User: The target is the E9imm peptide from Actinomycetes.

Target sequence: MLDITRAELIELVRRVMAADEDTDTYLQLLDTRTPHPAIADLIFHPPIELRDASAEQIVDAALSYRPIVL

Starting minibinder: SPPLSKKERLGEALAKNLSEEDIEIILANASPNIRNLVERFREKGDYGALLTALKHFFRGYGIDLKKGFVPSRAPERIRRIARRLIEKNRDELQ

Structure prediction before any mutation:
């Protein structure tokens, strides 16, 4: 089981925001552990409401993401 | 001190082909997190931060520096920078 806690997700986002050497690996982990299809967009090209978001706010947005149902 | 990593060498190569005007254009269009990475490069010479900033900055416009893909829909000022980086760094980007 590859369970990951909210606190661990927040730390990964913090490392991405700091340009940690393993940023691509961390982004890949984040994409596999949240419903959001491209968490790098939340971090680097956020919607206006997340422009100055903390790592916590980014993780919560990623975890609450719902794909558009047509 | 240890030699530059592969990521840092690519960032250094890209930096050699960025003018101050290019950096001003990037900063004028950058999100806060991209801006912070560019500023870390400018303040500390952190080439890894520059590479991360450029990769994600251009991805927001559909540009892939490694593949050399520059969609025509991206703004001309952004496309010019990307094409120069791709052309001047073809071997390093491979």
């Amino acid at each position: 089981m590859l369970d990951i806690t909210r606190a661990e997700l927040i730390e990964l986002v913090r490392r991405v925001m700091a340009a940690d050497e393993d940023t691509d690996t961390y982004l890949q982990l984040l994409d596999t552990r949240t419903p959001h299809p491209a968490i790098a967009d939340l971090i680097f090209h956020p919607p206006i409401e997340l422009r100055d978001a903390s790592a916590e706010q980014i993780v919560d947005a990623a975890l609450s993401y719902r794909p558009i149902v047509l | 001190s240890p030699p530059l990593s592969k990521k840092e060498r690519l960032g250094e190569a890209l930096a050699k082909n960025l003018s101050e005007e290019d950096i001003e254009i990037i900063l004028a269009n950058a999100s806060p997190n991209i801006r912070n990475l560019v500023e870390r490069f400018r303040e500390k010479g952190d080439y890894g931060a520059l590479l991360t900033a450029l990769k994600h900055f251009f991805r927001g416009y559909g540009i892939d520096l490694k593949k050399g893909f520059v969609p025509s829909r991206a703004p001309e000022r952004i496309r010019r920078i990307a094409r120069r980086l791709i052309e001047k760094n073809r071997d390093e980007l491979q």

All structures and binding outcomes here are computed, not measured by experiment.

What does N33D do in the binder's third helix?

Model: Predicted affinity decreases. Aspartate still lies against the target's M17, I43 and F44, but lacks the amide NH2 with which asparagine can donate a hydrogen bond to the I43 backbone. That bond disappears and the binder shifts, trading several contacts elsewhere. A charge probably sits poorly among these hydrophobic residues, too.

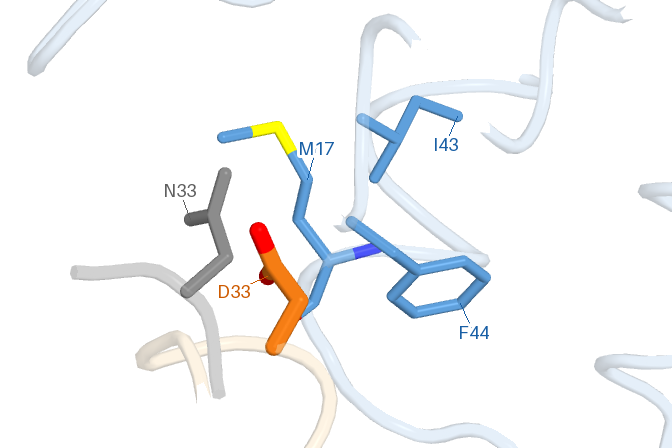
N33D beside target M17, I43 and F44, with the old side chain gray, the new one orange and target residues blue. Only one of the repeated predictions is pictured each time, with dashes for its possible hydrogen bonds; the text follows the consensus of the predictions, so the two can differ.

User: What about R40I, further along that helix?

Model: Predicted affinity is about the same. Arginine hydrogen-bonds to the backbone of target A18, while isoleucine makes no lasting contact, so that bond seems dispensable. The starting design remains the running best.

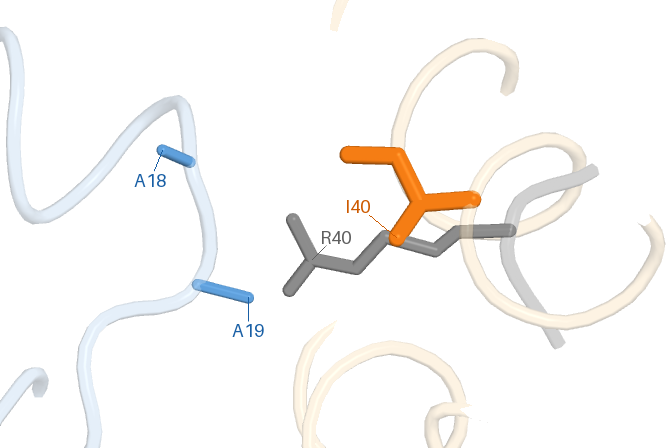
R40I with target A18 and A19.

User: How does L37V fare?

Model: It is predicted to impair binding. Leucine touches both A19 and F44 on the target, whereas the shorter valine reaches only A19. Leucine's shape probably fills this space better.

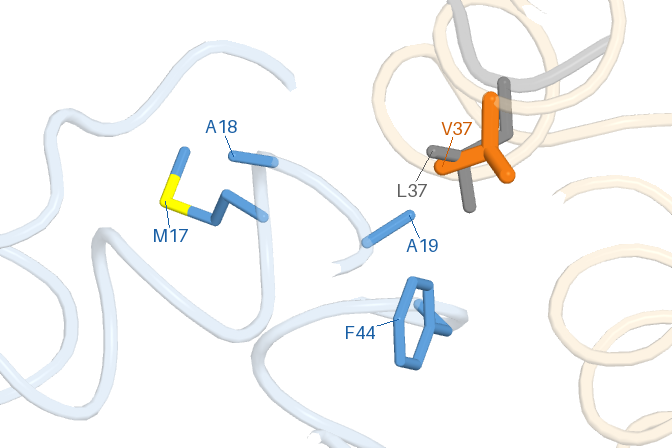
L37V with target M17, A18, A19 and F44.

User: And I34Q, also in helix 3?

Model: This candidate is far less likely to bind, by the model. Isoleucine rests against the ring of target F44, and with glutamine the binder cannot be placed reliably at all. A polar amide is presumably a poor partner for that hydrophobic surface.

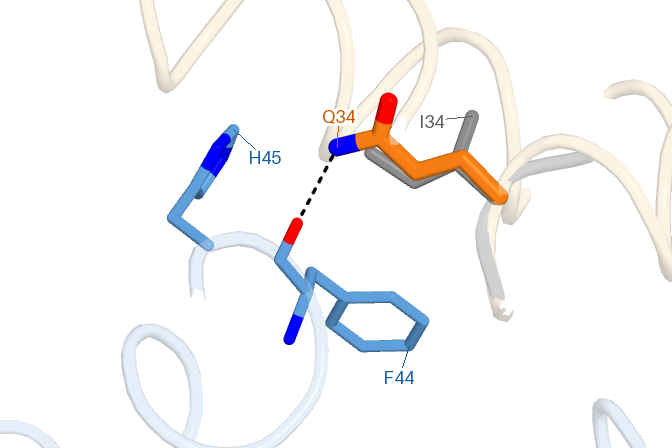
I34Q with target F44 and H45.

User: What happens with L37V/G60A?

Model: Predicted affinity decreases. Valine again misses target F44. In helix 4, glycine's backbone hydrogen bond to target H45 gives way to a simple touch from alanine. The binder's R59 gains a salt bridge to target D41, while its P32 leaves target R51. The outcome resembles L37V alone, so G60A offers no evident rescue.

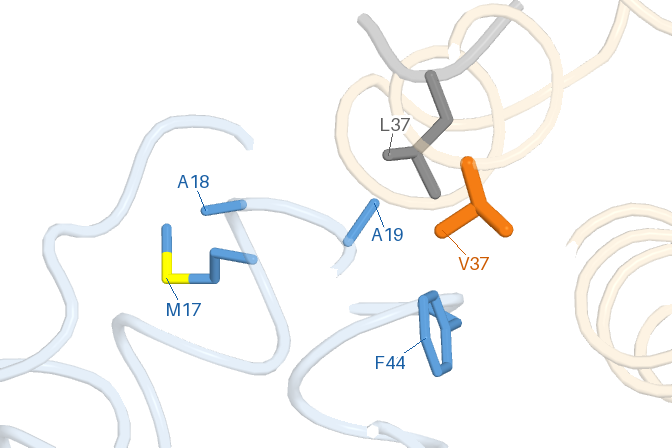
The L37V swap with target M17, A18, A19 and F44.

User: Next is N33M/F57L.

Model: The pair is predicted to impair binding. Methionine keeps asparagine's neighbors and also reaches target V16 and A19, but gives up the hydrogen bond to the I43 backbone. Binder position 57 only grazes target H45 with either side chain. Broader hydrophobic contact may not replace that bond, though the effects of the two swaps cannot be separated.

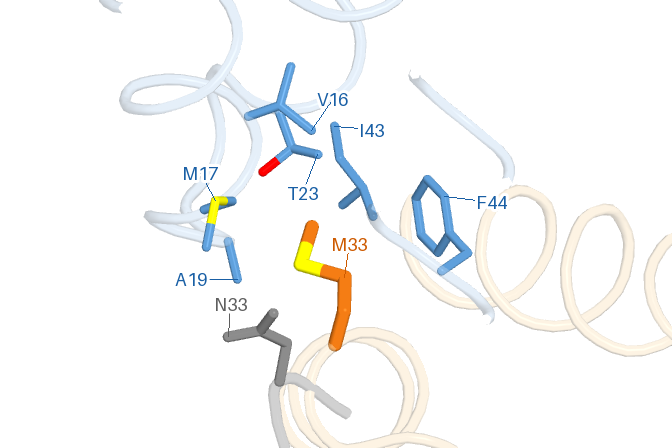
The N33M swap with target V16, M17, A19, I43 and F44.

User: What comes of S31I/G60L?

Model: Predicted affinity decreases sharply, and no trustworthy arrangement of the complex emerges. In the running best, the loop residue S31 hydrogen-bonds to the backbone of target F44, and G60's backbone bonds to target H45. Isoleucine has no hydroxyl, and leucine adds bulk where there was no side chain, so either could be responsible.

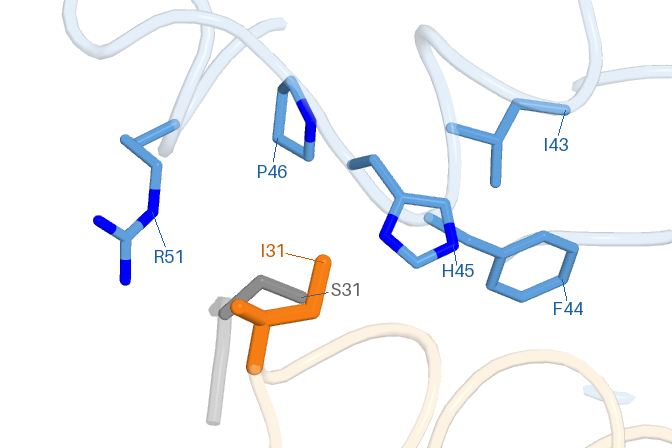
The S31I swap with target I43, F44, H45, P46 and R51.

User: What about H56F, in helix 4?

Model: Predicted affinity increases, and this becomes the running best. Histidine contacts target F44 and bonds to H45 through its backbone. Phenylalanine keeps both interactions and extends to the target's T23, L27 and A40. The larger, nonpolar ring probably suits this mostly hydrophobic patch, even though the binder's L37 loses touch with F44.

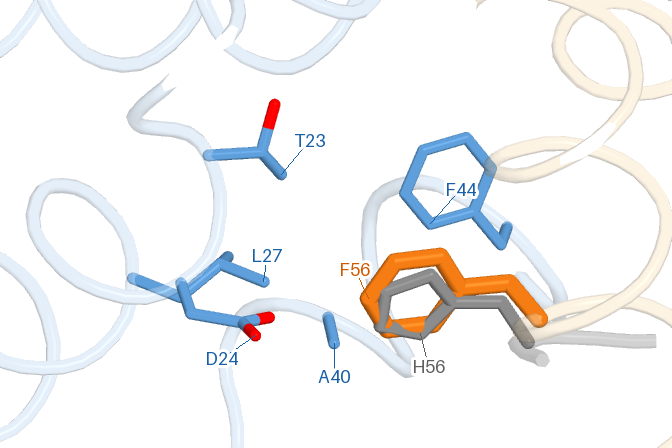
H56F with target T23, D24, L27, A40 and F44.

User: On top of that, what does L27M/G48L do?

Model: It is predicted to improve binding, and both swaps join H56F in the running best. G48, in helix 4, only brushes target A19, while leucine lies against target E21, presumably along its nonpolar stem. The binder's L37 also regains F44. Binder position 27, in helix 2, stays off the target before and after. That makes G48L the likelier cause, but neither swap is isolated.

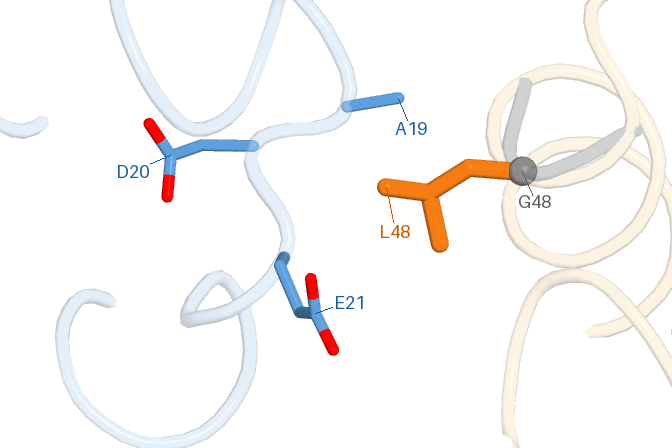
The G48L swap with target A19, D20 and E21.

User: How does L37I compare?

Model: The candidate is less likely to bind, by the model. Isoleucine touches target A19 and F44 just as leucine does, so those contacts do not explain the result. The binder's F56 picks up target T23, while its K7 loses a hydrogen bond to the E21 backbone. Like valine, isoleucine branches close to the main chain, which may fit this helical position less well.

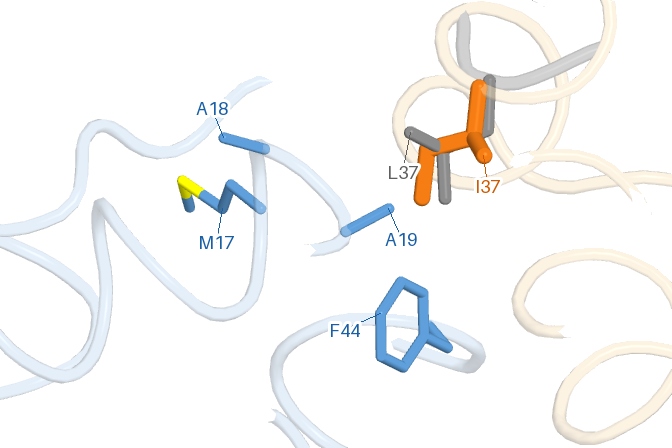
L37I with target M17, A18, A19 and F44.

User: And N36K, next door?

Model: Predicted affinity is essentially unchanged. Neither side chain engages the target consistently. The binder's N33 no longer nestles against target I43, at no apparent cost, and the swap is not kept.

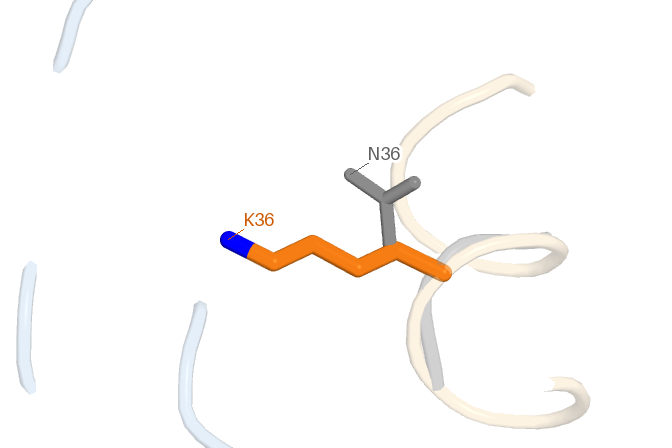
N36K, with no target residue near enough to draw.

User: What is the effect of P32L/F56L?

Model: It is predicted to impair binding severely. Proline, in helix 3, leans on target R51, a contact that leucine does not hold. At binder position 56, leucine keeps target F44 and the backbone bond to H45 but loses L27 and A40. This fits the idea that the ring's reach matters, although P32L may share the blame.

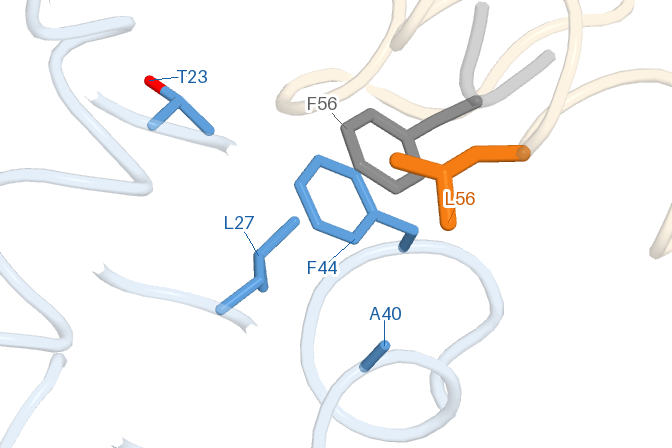
The F56L swap with target T23, L27, A40 and F44.

User: What about K88R, in helix 5?

Model: Predicted affinity stays about level. Both side chains are positively charged and neither has a stable contact with the target. The running best stands.

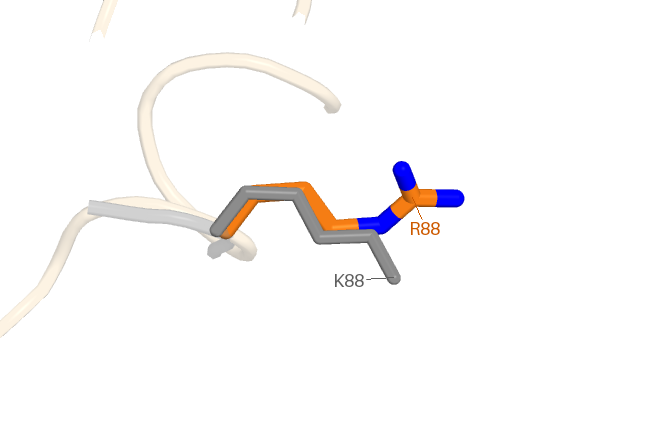
K88R, with no target residue close enough to show.

User: How does L48Y/F57T do?

Model: By the model, it is much less likely to bind. Where leucine touches only target E21, tyrosine spreads over A19, D20, E21 and T23, hydrogen-bonding to T23 and the E21 backbone. However, the binder's K7 trades its bond to E21 for a salt bridge with target D24, and its E8 comes near the like-charged E21. Position 57 still only skims target H45, so any harm from threonine may arise within the binder's own fold.

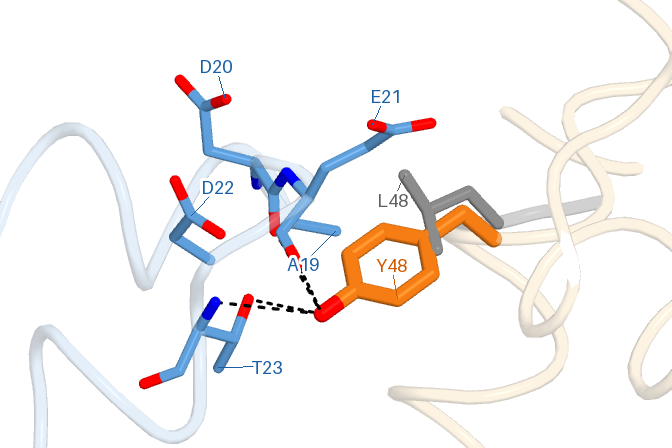
The L48Y swap with target A19, D20, E21, D22 and T23.

User: And I25V, in helix 2?

Model: Predicted binding is much the same. The side chain is one carbon smaller and forms no persistent target contact in either version. The swap is not carried forward.

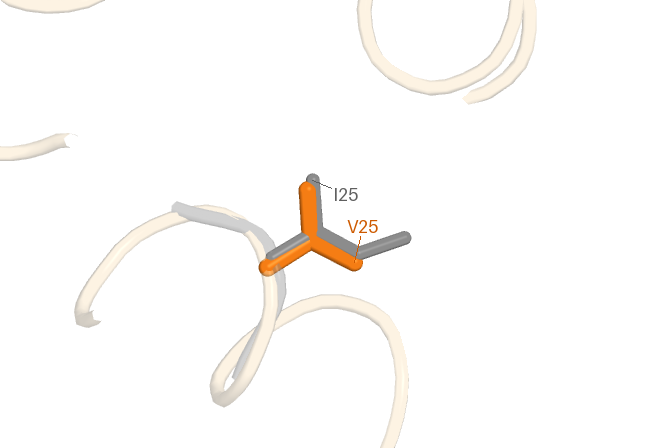
I25V, with no target residue within drawing range.

User: What does N33R do?

Model: Predicted affinity decreases greatly. Arginine retains target M17 and I43, including the backbone hydrogen bond, and adds a bond to the backbone of target A53. Yet both it and the binder's L37 lose contact with target F44. The I43 bond alone is evidently not enough, and a long, charged side chain may disturb the fit around F44.

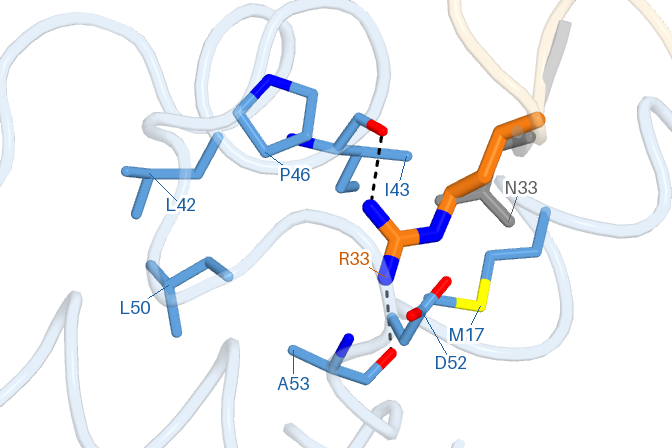
N33R with target M17, L42, I43, P46, D52 and A53.

User: What about L48Y by itself?

Model: It is predicted to impair binding. Tyrosine again covers target A19, D20, E21 and T23 and hydrogen-bonds to T23, while the binder's K7 loses its bond to the E21 backbone. The bulky ring may crowd this acidic loop despite its wider contact. The drop is smaller than with L48Y/F57T, suggesting that F57T carries a cost of its own.

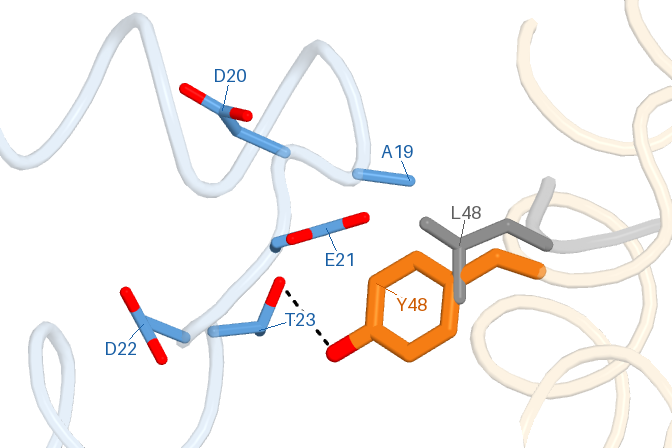
L48Y with target A19, D20, E21, D22 and T23.

User: Which design is best overall?

Model: It is the starting design with L27M/G48L/H56F. Its predicted affinity is far higher than at the start, and its interface is modelled with confidence.

Final sequence: SPPLSKKERLGEALAKNLSEEDIEIIMANASPNIRNLVERFREKGDYLALLTALKFFFRGYGIDLKKGFVPSRAPERIRRIARRLIEKNRDELQ

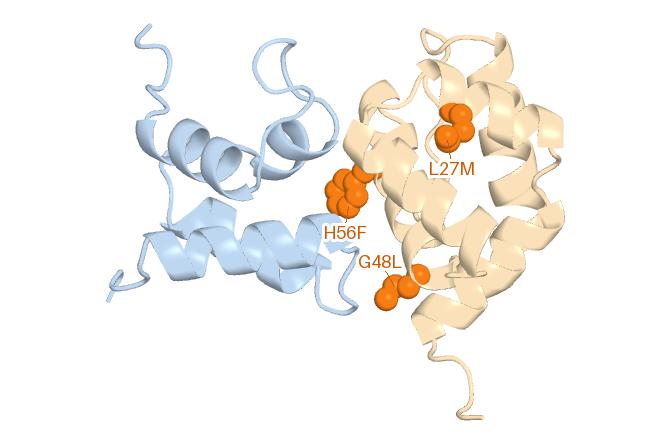
The final complex, with the target pale blue, the binder pale orange and side chains that differ from the start as orange spheres.

User: What does this target want from a binder?

Model: The predictions favor hydrophobic side chains gathered around the target's F44: isoleucine at binder position 34, leucine at 37 and phenylalanine at 56, whose ring also reaches target L27 and A40. At binder position 33 they favor asparagine, the only residue tried there that both touches F44 and hydrogen-bonds to the I43 backbone. At 48 they prefer leucine against target E21, though its benefit appears only together with L27M.

Around this core, the binder's S31 bonds to the backbone of target F44, P32 meets R51, T52 meets A19, K55 pairs with D24 and K7 bonds to the E21 backbone, but none is tested alone. Binder positions 25, 36, 40 and 88 tolerate the swaps tried.

The predictions disfavor a charge at binder position 33, glutamine at 34, valine or isoleucine at 37 and tyrosine at 48. They also suggest caution about bulk at 31 and 60 together, and about losing the ring at 57. A side chain's fit appears to matter more than how much of the target it touches.